The target is a DUF4469 domain-containing protein from Aliifodinibius sp. S!AR15-10.

Target sequence: MLTPCDVLETSGSHLKIHDTLEEEGVFFVCQSDDSEAKAEQVRTNEPKTLTLRIPESLAAGSWRMEVRNTRRDGNDLRTGIFEPILRVQ

Starting minibinder sequence: SDDVIEVTLRDGSTVTVKLSKIPEEVRNSEAFQRALRSGNPTGVETEDDNGNRLVSFGLRAEDDDETQIFLFQFPLDGDDDDDFYLIITIR

In silico complex, binder last:
Amino acid sequence: MLTPCDVLETSGSHLKIHDTLEEEGVFFVCQSDDSEAKAEQVRTNEPKTLTLRIPESLAAGSWRMEVRNTRRDGNDLRTGIFEPILRVQ
Amino acid sequence: SDDVIEVTLRDGSTVTVKLSKIPEEVRNSEAFQRALRSGNPTGVETEDDNGNRLVSFGLRAEDDDETQIFLFQFPLDGDDDDDFYLIITIR
Repeated sequence: MLTPCDVLETSGSHLKIHDTLEEEGVFFVCQSDDSEAKAEQVRTNEPKTLTLRIPESLAAGSWRMEVRNTRRDGNDLRTGIFEPILRVQ
Repeated sequence: SDDVIEVTLRDGSTVTVKLSKIPEEVRNSEAFQRALRSGNPTGVETEDDNGNRLVSFGLRAEDDDETQIFLFQFPLDGDDDDDFYLIITIR
């Protein structure tokens, strides 16, 4: 159960936002209408560790997380689309 | 060495992902193993902008102290450094 404005600490692979493209960031996308809200990176932005704040605007319901970034040496946007098993309270 | 995770897609079909694609530290963790034993994960198949097939799936492990959510996206046709995963810990 996720709560808006909470800070999430996450770990994984290829998480770093390089800001090469304006479209980069971590986004929560609503499963019912595809609306999206961009998460704010708080402290850590590394390839294996990312700290983010859940957007204040997230309504209760089911959301998916998308990580939109580039590879370190590339210019093409890569979007990690994750299975929507996330629930917002 | 050739162990796989069976992911059930929305249409009921199954795709497989090699267990070796999961980092060893994650693969060997009690939370991840518990999540695998609780049932087959469900997932979706998508394509990237180049037409490469991807599978996305998640696993959830709960205990008295915390919930861990494991989210993966792997290429079905490629396998090098294109793996994408995220672990969220909720206490």

None of these binders has been made or tested, so every structure and binding effect described here is a computed prediction.

## Variant 1: Arg60 and Phe84

What does changing arginine 60 to leucine and phenylalanine 84 to tryptophan do to the binder's affinity?

Prediction: It raises it, and this variant becomes the parent sequence.

In the binder's fourth strand, Arg60 only grazes the target's Ile85, whereas leucine rests against Phe82, a natural hydrophobic partner. In the sixth strand, tryptophan keeps phenylalanine's contacts with the target's His14, Val67 and Gly80, trading Ser13 and Phe82 for Leu15. The binder also shifts its pose, and neither substitution can be credited alone.

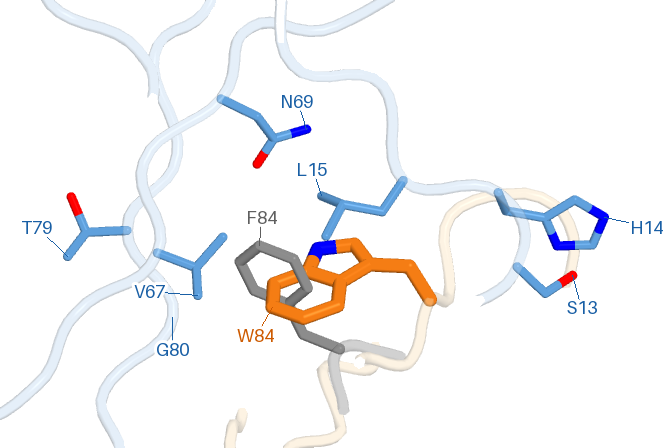
Phenylalanine 84 to tryptophan, with the old side chain gray, the new one orange and target residues, including His14, Leu15 and Val67, blue. Throughout, dashed lines are the polar contacts of just the one model drawn; the text follows the consensus of the predictions, so the two can differ.

## Variant 2: Ile88

Does binding drop on changing isoleucine 88 to alanine?

Prediction: No, it climbs, and the alanine is carried forward.

Ile88, in the sixth strand, touches the target's Leu8, Thr10 and Met65, while alanine reaches only Leu8. Nearby, the backbone of the binder's Tyr85 gains a hydrogen bond to the target's Ser13. A smaller side chain may let the strand settle more comfortably.

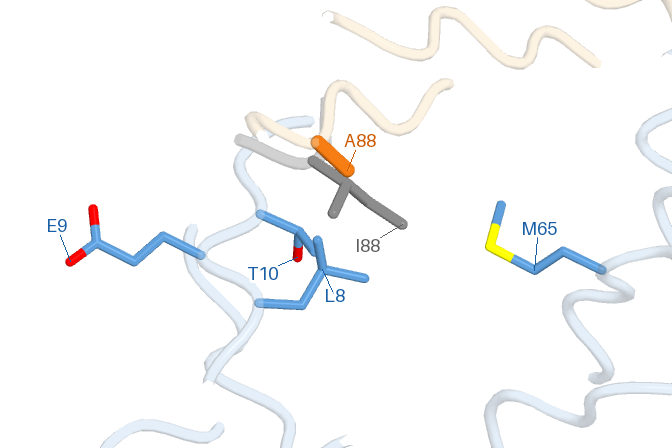
Isoleucine 88 to alanine, beside the target's Leu8, Thr10 and Met65.

## Variant 3: Gly58 and Trp84

Which way, if any, does binding move with glycine 58 to leucine and tryptophan 84 to leucine?

Prediction: Sharply downward, so the parent sequence stays.

Gly58, in the fourth strand, skims the target's Phe82 and Pro84, while Trp84 lies against His14, Val67 and Gly80. The variant cannot be placed reliably on the target. Crowding at 58, losing the broad ring at 84, or both could be responsible.

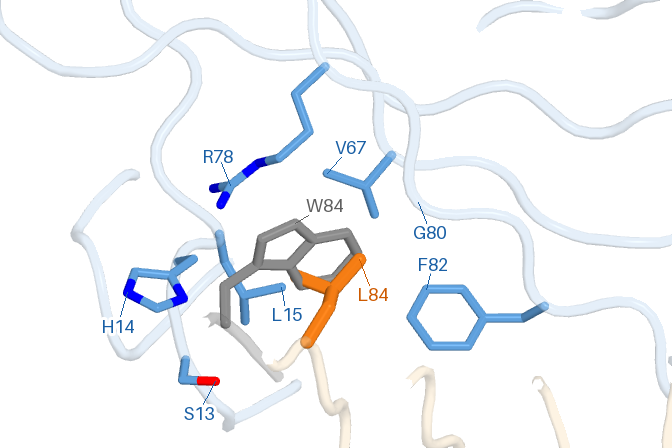
Tryptophan 84 to leucine, with the target's His14, Val67 and Gly80.

## Variant 4: Tyr85

If only stronger binders make the cut, does tyrosine 85 to serine qualify?

Prediction: It doesn't; binding falls steeply.

Tyr85, in the sixth strand, covers the target's Gly12 and Ser13 and hydrogen-bonds to Ser13 through its backbone. With serine, no dependable binding arrangement emerges. Serine could make the same backbone bonds, which suggests that the ring matters, for covering the target's loop or supporting the strand.

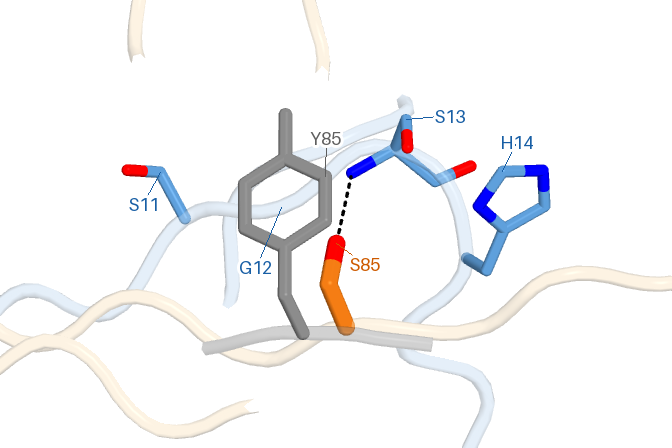
Tyrosine 85 to serine, next to the target's Gly12 and Ser13.

## Variant 5: Ser56

Does serine 56 to isoleucine make a better binder than the parent sequence?

Prediction: No, it makes a far poorer one.

Ser56, in the fourth strand, sits against the target's Gly80 and hydrogen-bonds to the backbone of Ile81. Isoleucine is bulkier and has no hydroxyl, so it may fit badly this close to the target's backbone. The variant's position is too uncertain to read new contacts from.

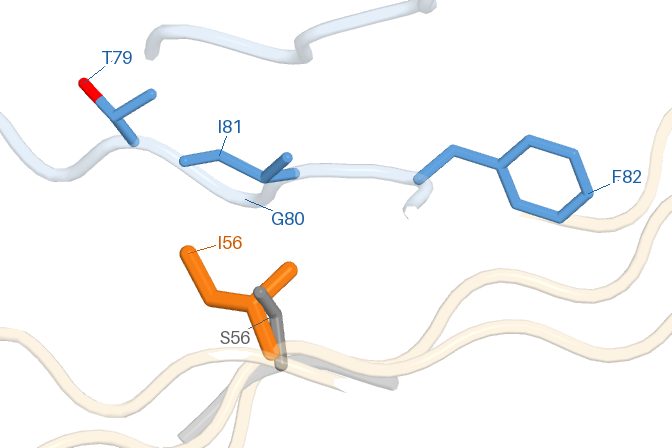
Serine 56 to isoleucine, laid onto the earlier design's pose near the target's Gly80 and Ile81.

## Variant 6: Leu60

What does leucine 60 to tyrosine do to affinity?

Prediction: It lowers it greatly, and leucine stays.

Leucine rests on the target's Phe82, but tyrosine meets Pro84 instead, and the binder's Ile69 loses the target's Leu86. A compact hydrophobic side chain seems to suit this spot better than a long ring with a polar tip.

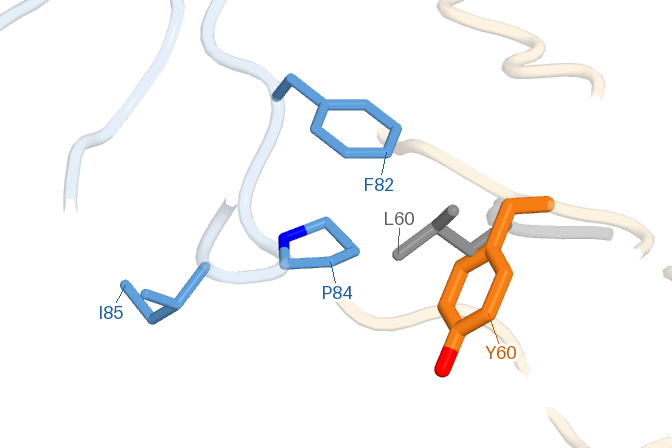
Leucine 60 to tyrosine, with the target's Phe82, Pro84 and Ile85.

## Variant 7: Asp49

Does aspartate 49 to threonine weaken binding?

Prediction: No, it strengthens it, and threonine joins the parent sequence.

Asp49, in a binder loop, hydrogen-bonds to the target's Asp76 and Leu77. Threonine bonds to the backbones of Asn75 and Leu77, pairs its own backbone with Leu77 and nestles against that residue. The binder's Asp82 also gains a salt bridge to the target's Arg72. Closer loop pairing and less negative charge beside the target's Asp76 plausibly both help.

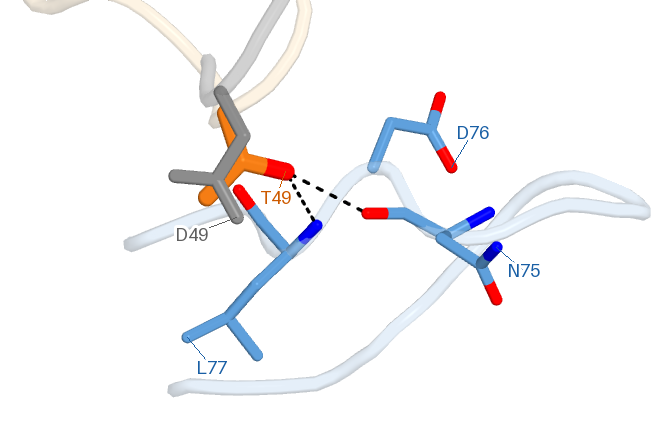
Aspartate 49 to threonine, alongside the target's Asn75, Asp76 and Leu77.

## Variant 8: Leu86

In what direction, if any, does leucine 86 to phenylalanine move binding?

Prediction: In neither; it stays about level, and leucine is kept.

Leu86, in the sixth strand, touches the target's Thr10 and Leu15. Phenylalanine also reaches Val26, Met65 and Val67. However, the binder's Trp84 loses a hydrogen bond to the target's His14, and Ala88 loses touch with Thr10, which may cancel the benefit.

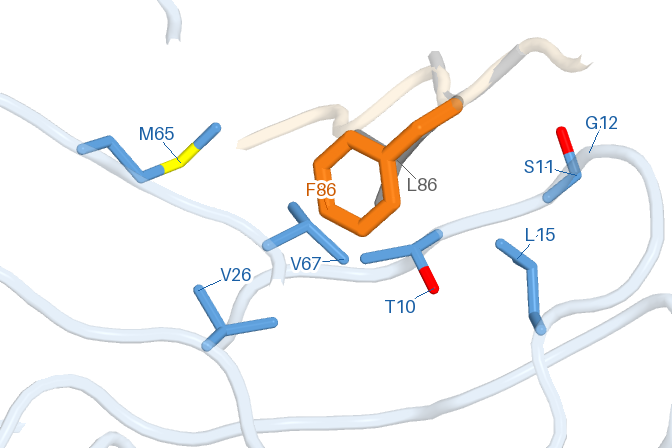
Leucine 86 to phenylalanine, among the target's Thr10, Leu15, Val26, Met65 and Val67.

## Variant 9: Ser56

With Thr49 now in the binder, does serine 56 to isoleucine earn a place by improving binding?

Prediction: It doesn't; binding goes far down.

Here serine only brushes the target's Gly80 and Ile81. Isoleucine presses against both, but the binder's Val44 loses the target's Ile81, and Asp48 loses close contact with Arg78. Both isoleucine results suggest that bulk here disrupts the surrounding fit.

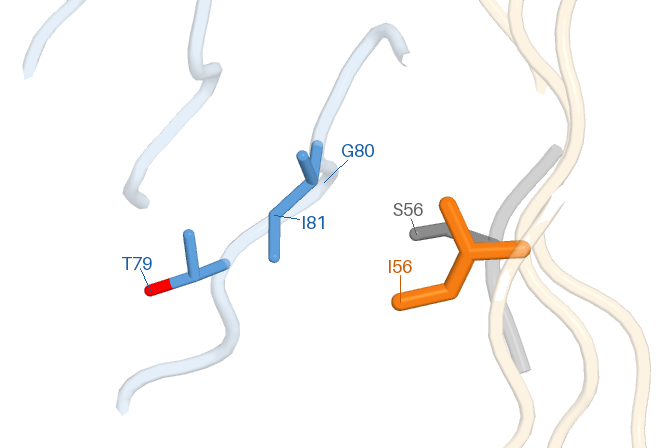
Serine 56 to isoleucine, facing the target's Thr79, Gly80 and Ile81.

## Variant 10: Leu59

Does leucine 59 to phenylalanine outdo the parent sequence?

Prediction: No, it gives a poorer binder.

Leu59, in the fourth strand, has only glancing contact with the target's Phe82 and Pro84, and the larger ring merely skims Phe82. The binder's Gln73 loses its hydrogen bond to the target's Arg71, so the cost may be indirect.

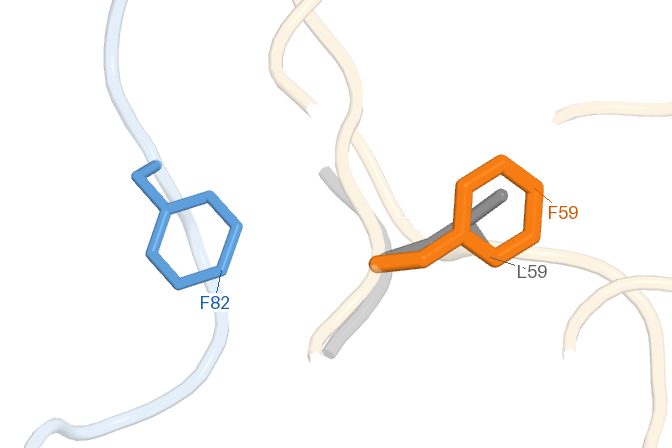
Leucine 59 to phenylalanine, near the target's Phe82.

## Variant 11: Thr46

How does affinity respond to threonine 46 to serine?

Prediction: It falls, so threonine stays.

Thr46, in the third strand, lightly touches the target's Thr79 and Ile81, and serine brushes only Thr79. Farther off, the binder's Thr89 loses its backbone pairing with the target's Glu9. Threonine's branched side chain generally favors strands, so its role may be structural.

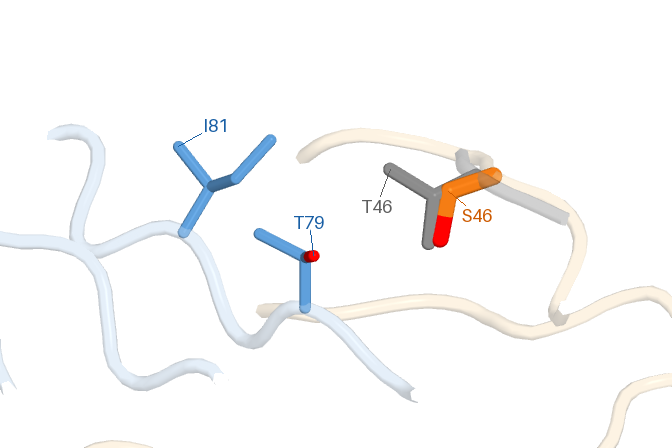
Threonine 46 to serine, with the target's Thr79 and Ile81.

## Variant 12: Gly43

Does binding drop with glycine 43 to tyrosine?

Prediction: Yes, it drops steeply.

At this third-strand position, glycine and tyrosine alike hardly meet the target's Glu83. Elsewhere, contacts reshuffle, and the binder's Asp82 loses its salt bridge to the target's Arg78. The local contacts don't explain so large a fall.

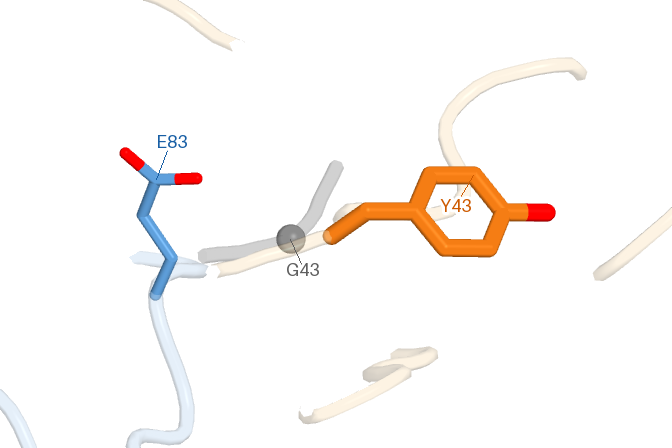
Glycine 43 to tyrosine, near the target's Glu83.

## Variant 13: Gly43

Which way does glycine 43 to threonine shift binding, if at all?

Prediction: Downward, and glycine stays.

Threonine makes no lasting contact with the target, and the binder's Arg10 loses its salt bridge to the target's Glu83. Since tyrosine also does worse, this position may need glycine's small size or backbone freedom.

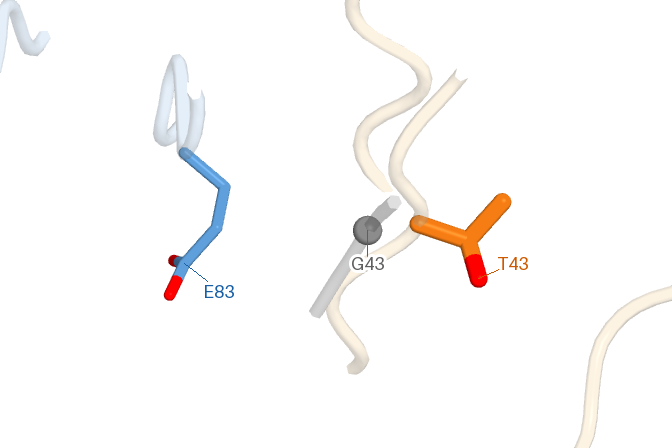
Glycine 43 to threonine, with the target's Glu83.

## Variant 14: Asn50 and Phe70

If the bar is improved binding, do asparagine 50 to aspartate and phenylalanine 70 to tyrosine together clear it?

Prediction: They don't; binding goes down.

The binder's loop residue Asn50 lies against the target's Asp76, so aspartate brings like charges together, and neighboring Thr49 loses its backbone pairing with Leu77. At 70, in the fifth strand, either ring only grazes the target's Phe82. Repulsion is a plausible cause, though the substitutions aren't tested separately.

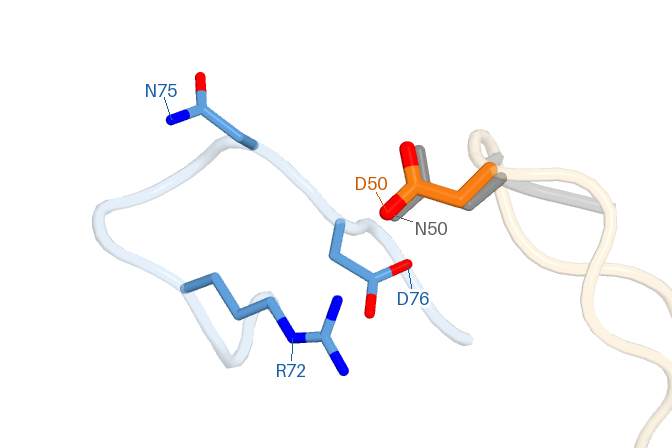
Asparagine 50 to aspartate, beside the target's Arg72, Asn75 and Asp76.

## Variant 15: Gln73

Is the glutamine 73 to asparagine variant a better binder than the parent sequence?

Prediction: No, it is much poorer.

From the fifth strand, Gln73 hydrogen-bonds to the target's Arg71 and the backbone of Thr79. Asparagine, one carbon shorter, makes neither bond and touches Gly80 instead. The binder's Asp48 and Asp82 also lose their salt bridges to the target's Arg78. Reach appears to matter here.

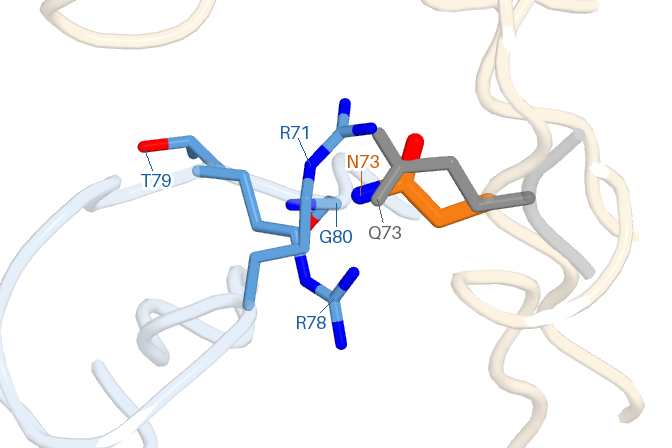
Glutamine 73 to asparagine, among the target's Arg71, Arg78, Thr79 and Gly80.

## Variant 16: Thr46 and Ile87

What do threonine 46 to leucine and isoleucine 87 to asparagine do to affinity?

Prediction: They lower it substantially.

Leu46 makes firmer contact with the target's Ile81 than threonine does. Asn87, in the sixth strand, keeps isoleucine's backbone pairing with the target's Ser11 and adds a hydrogen bond. Yet the binder's Asp48 and Leu54 lose interactions with the target's Arg78. Both substitutions remove strand-favoring residues, and either could be responsible.

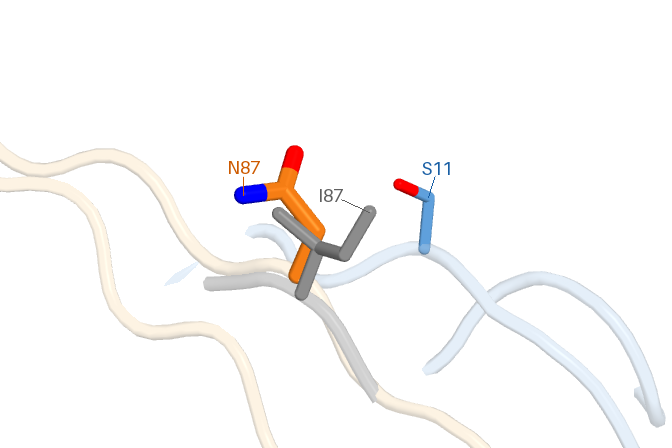
Isoleucine 87 to asparagine, opposite the target's Ser11.

## Variant 17: Thr46 and Leu54

Does binding fall with threonine 46 to serine and leucine 54 to tyrosine?

Prediction: Yes, it falls.

Ser46 loses threonine's light touch on the target. Tyr54, in the fourth strand, keeps leucine's contact with the target's Arg78 and adds a hydrogen bond to the Thr79 backbone. Serine alone is already predicted to weaken binding, and tyrosine doesn't make up the loss.

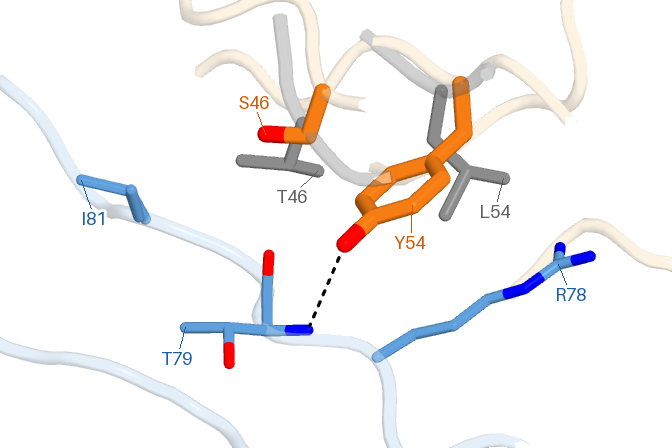
Leucine 54 to tyrosine and threonine 46 to serine, with the target's Arg78, Thr79 and Ile81.

## Variant 18: Arg10 and Gly58

Where does binding head with arginine 10 to methionine and glycine 58 to alanine?

Prediction: Downward, leaving the parent sequence unchanged.

Arg10, in a binder loop, forms a salt bridge with the target's Glu83 but sits near the like-charged Arg64. Methionine removes both charge interactions while still touching Glu83. Ala58, like glycine, only skims the target, and the binder's Thr49 loses hydrogen bonds to the target's Leu77. Either substitution could account for the decline.

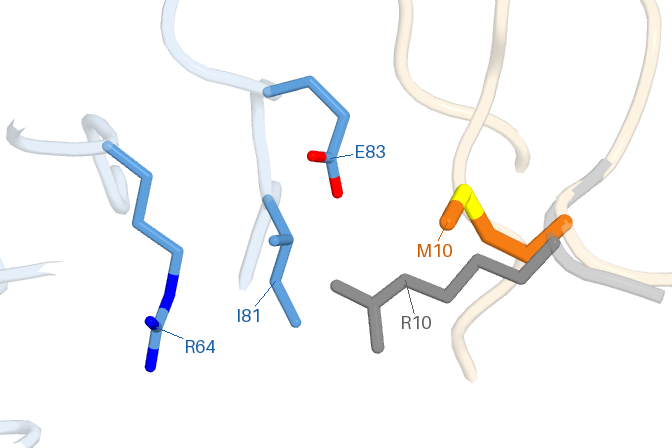
Arginine 10 to methionine, near the target's Arg64 and Glu83.

## What this target wants

The best design is variant 7, which combines arginine 60 to leucine, phenylalanine 84 to tryptophan, isoleucine 88 to alanine and aspartate 49 to threonine. It is predicted to bind far better than the starting design, with a confidently modelled interface.

Final sequence: SDDVIEVTLRDGSTVTVKLSKIPEEVRNSEAFQRALRSGNPTGVETEDTNGNRLVSFGLLAEDDDETQIFLFQFPLDGDDDDDWYLIATIR

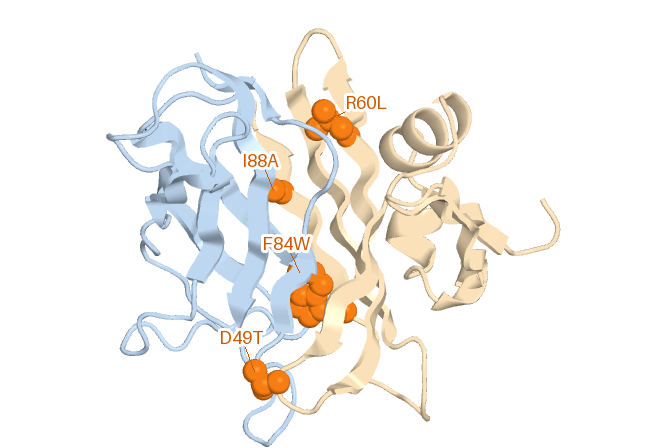
The final complex, with the target pale blue, the binder pale orange and side chains that differ from the start as orange spheres.

The predictions favor a sixth strand that pairs, through binder residues 85, 87 and 89, with the target's Ser13, Ser11 and Glu9. Along it, they favor aromatic rings at 84 and 85, leucine or phenylalanine at 86, and a small residue at 88.

Around the target's Phe82, the preference is for compact hydrophobic side chains such as the binder's Leu60, alongside Ile69 and Leu71. Toward the target's Arg71 to Thr79, the predictions favor polar partners: threonine at 49, an uncharged residue at 50, glutamine's reach at 73, and the salt bridges from Asp48 and Asp82 to the target's Arg78.

They argue against added bulk at binder positions 43, 56, 59 and 60, and possibly 58, against serine at 46 or 85, and, more tentatively, against further negative charge near the target's Asp76. Extra contact at one position is no guarantee of better predicted binding, because it often comes with losses elsewhere.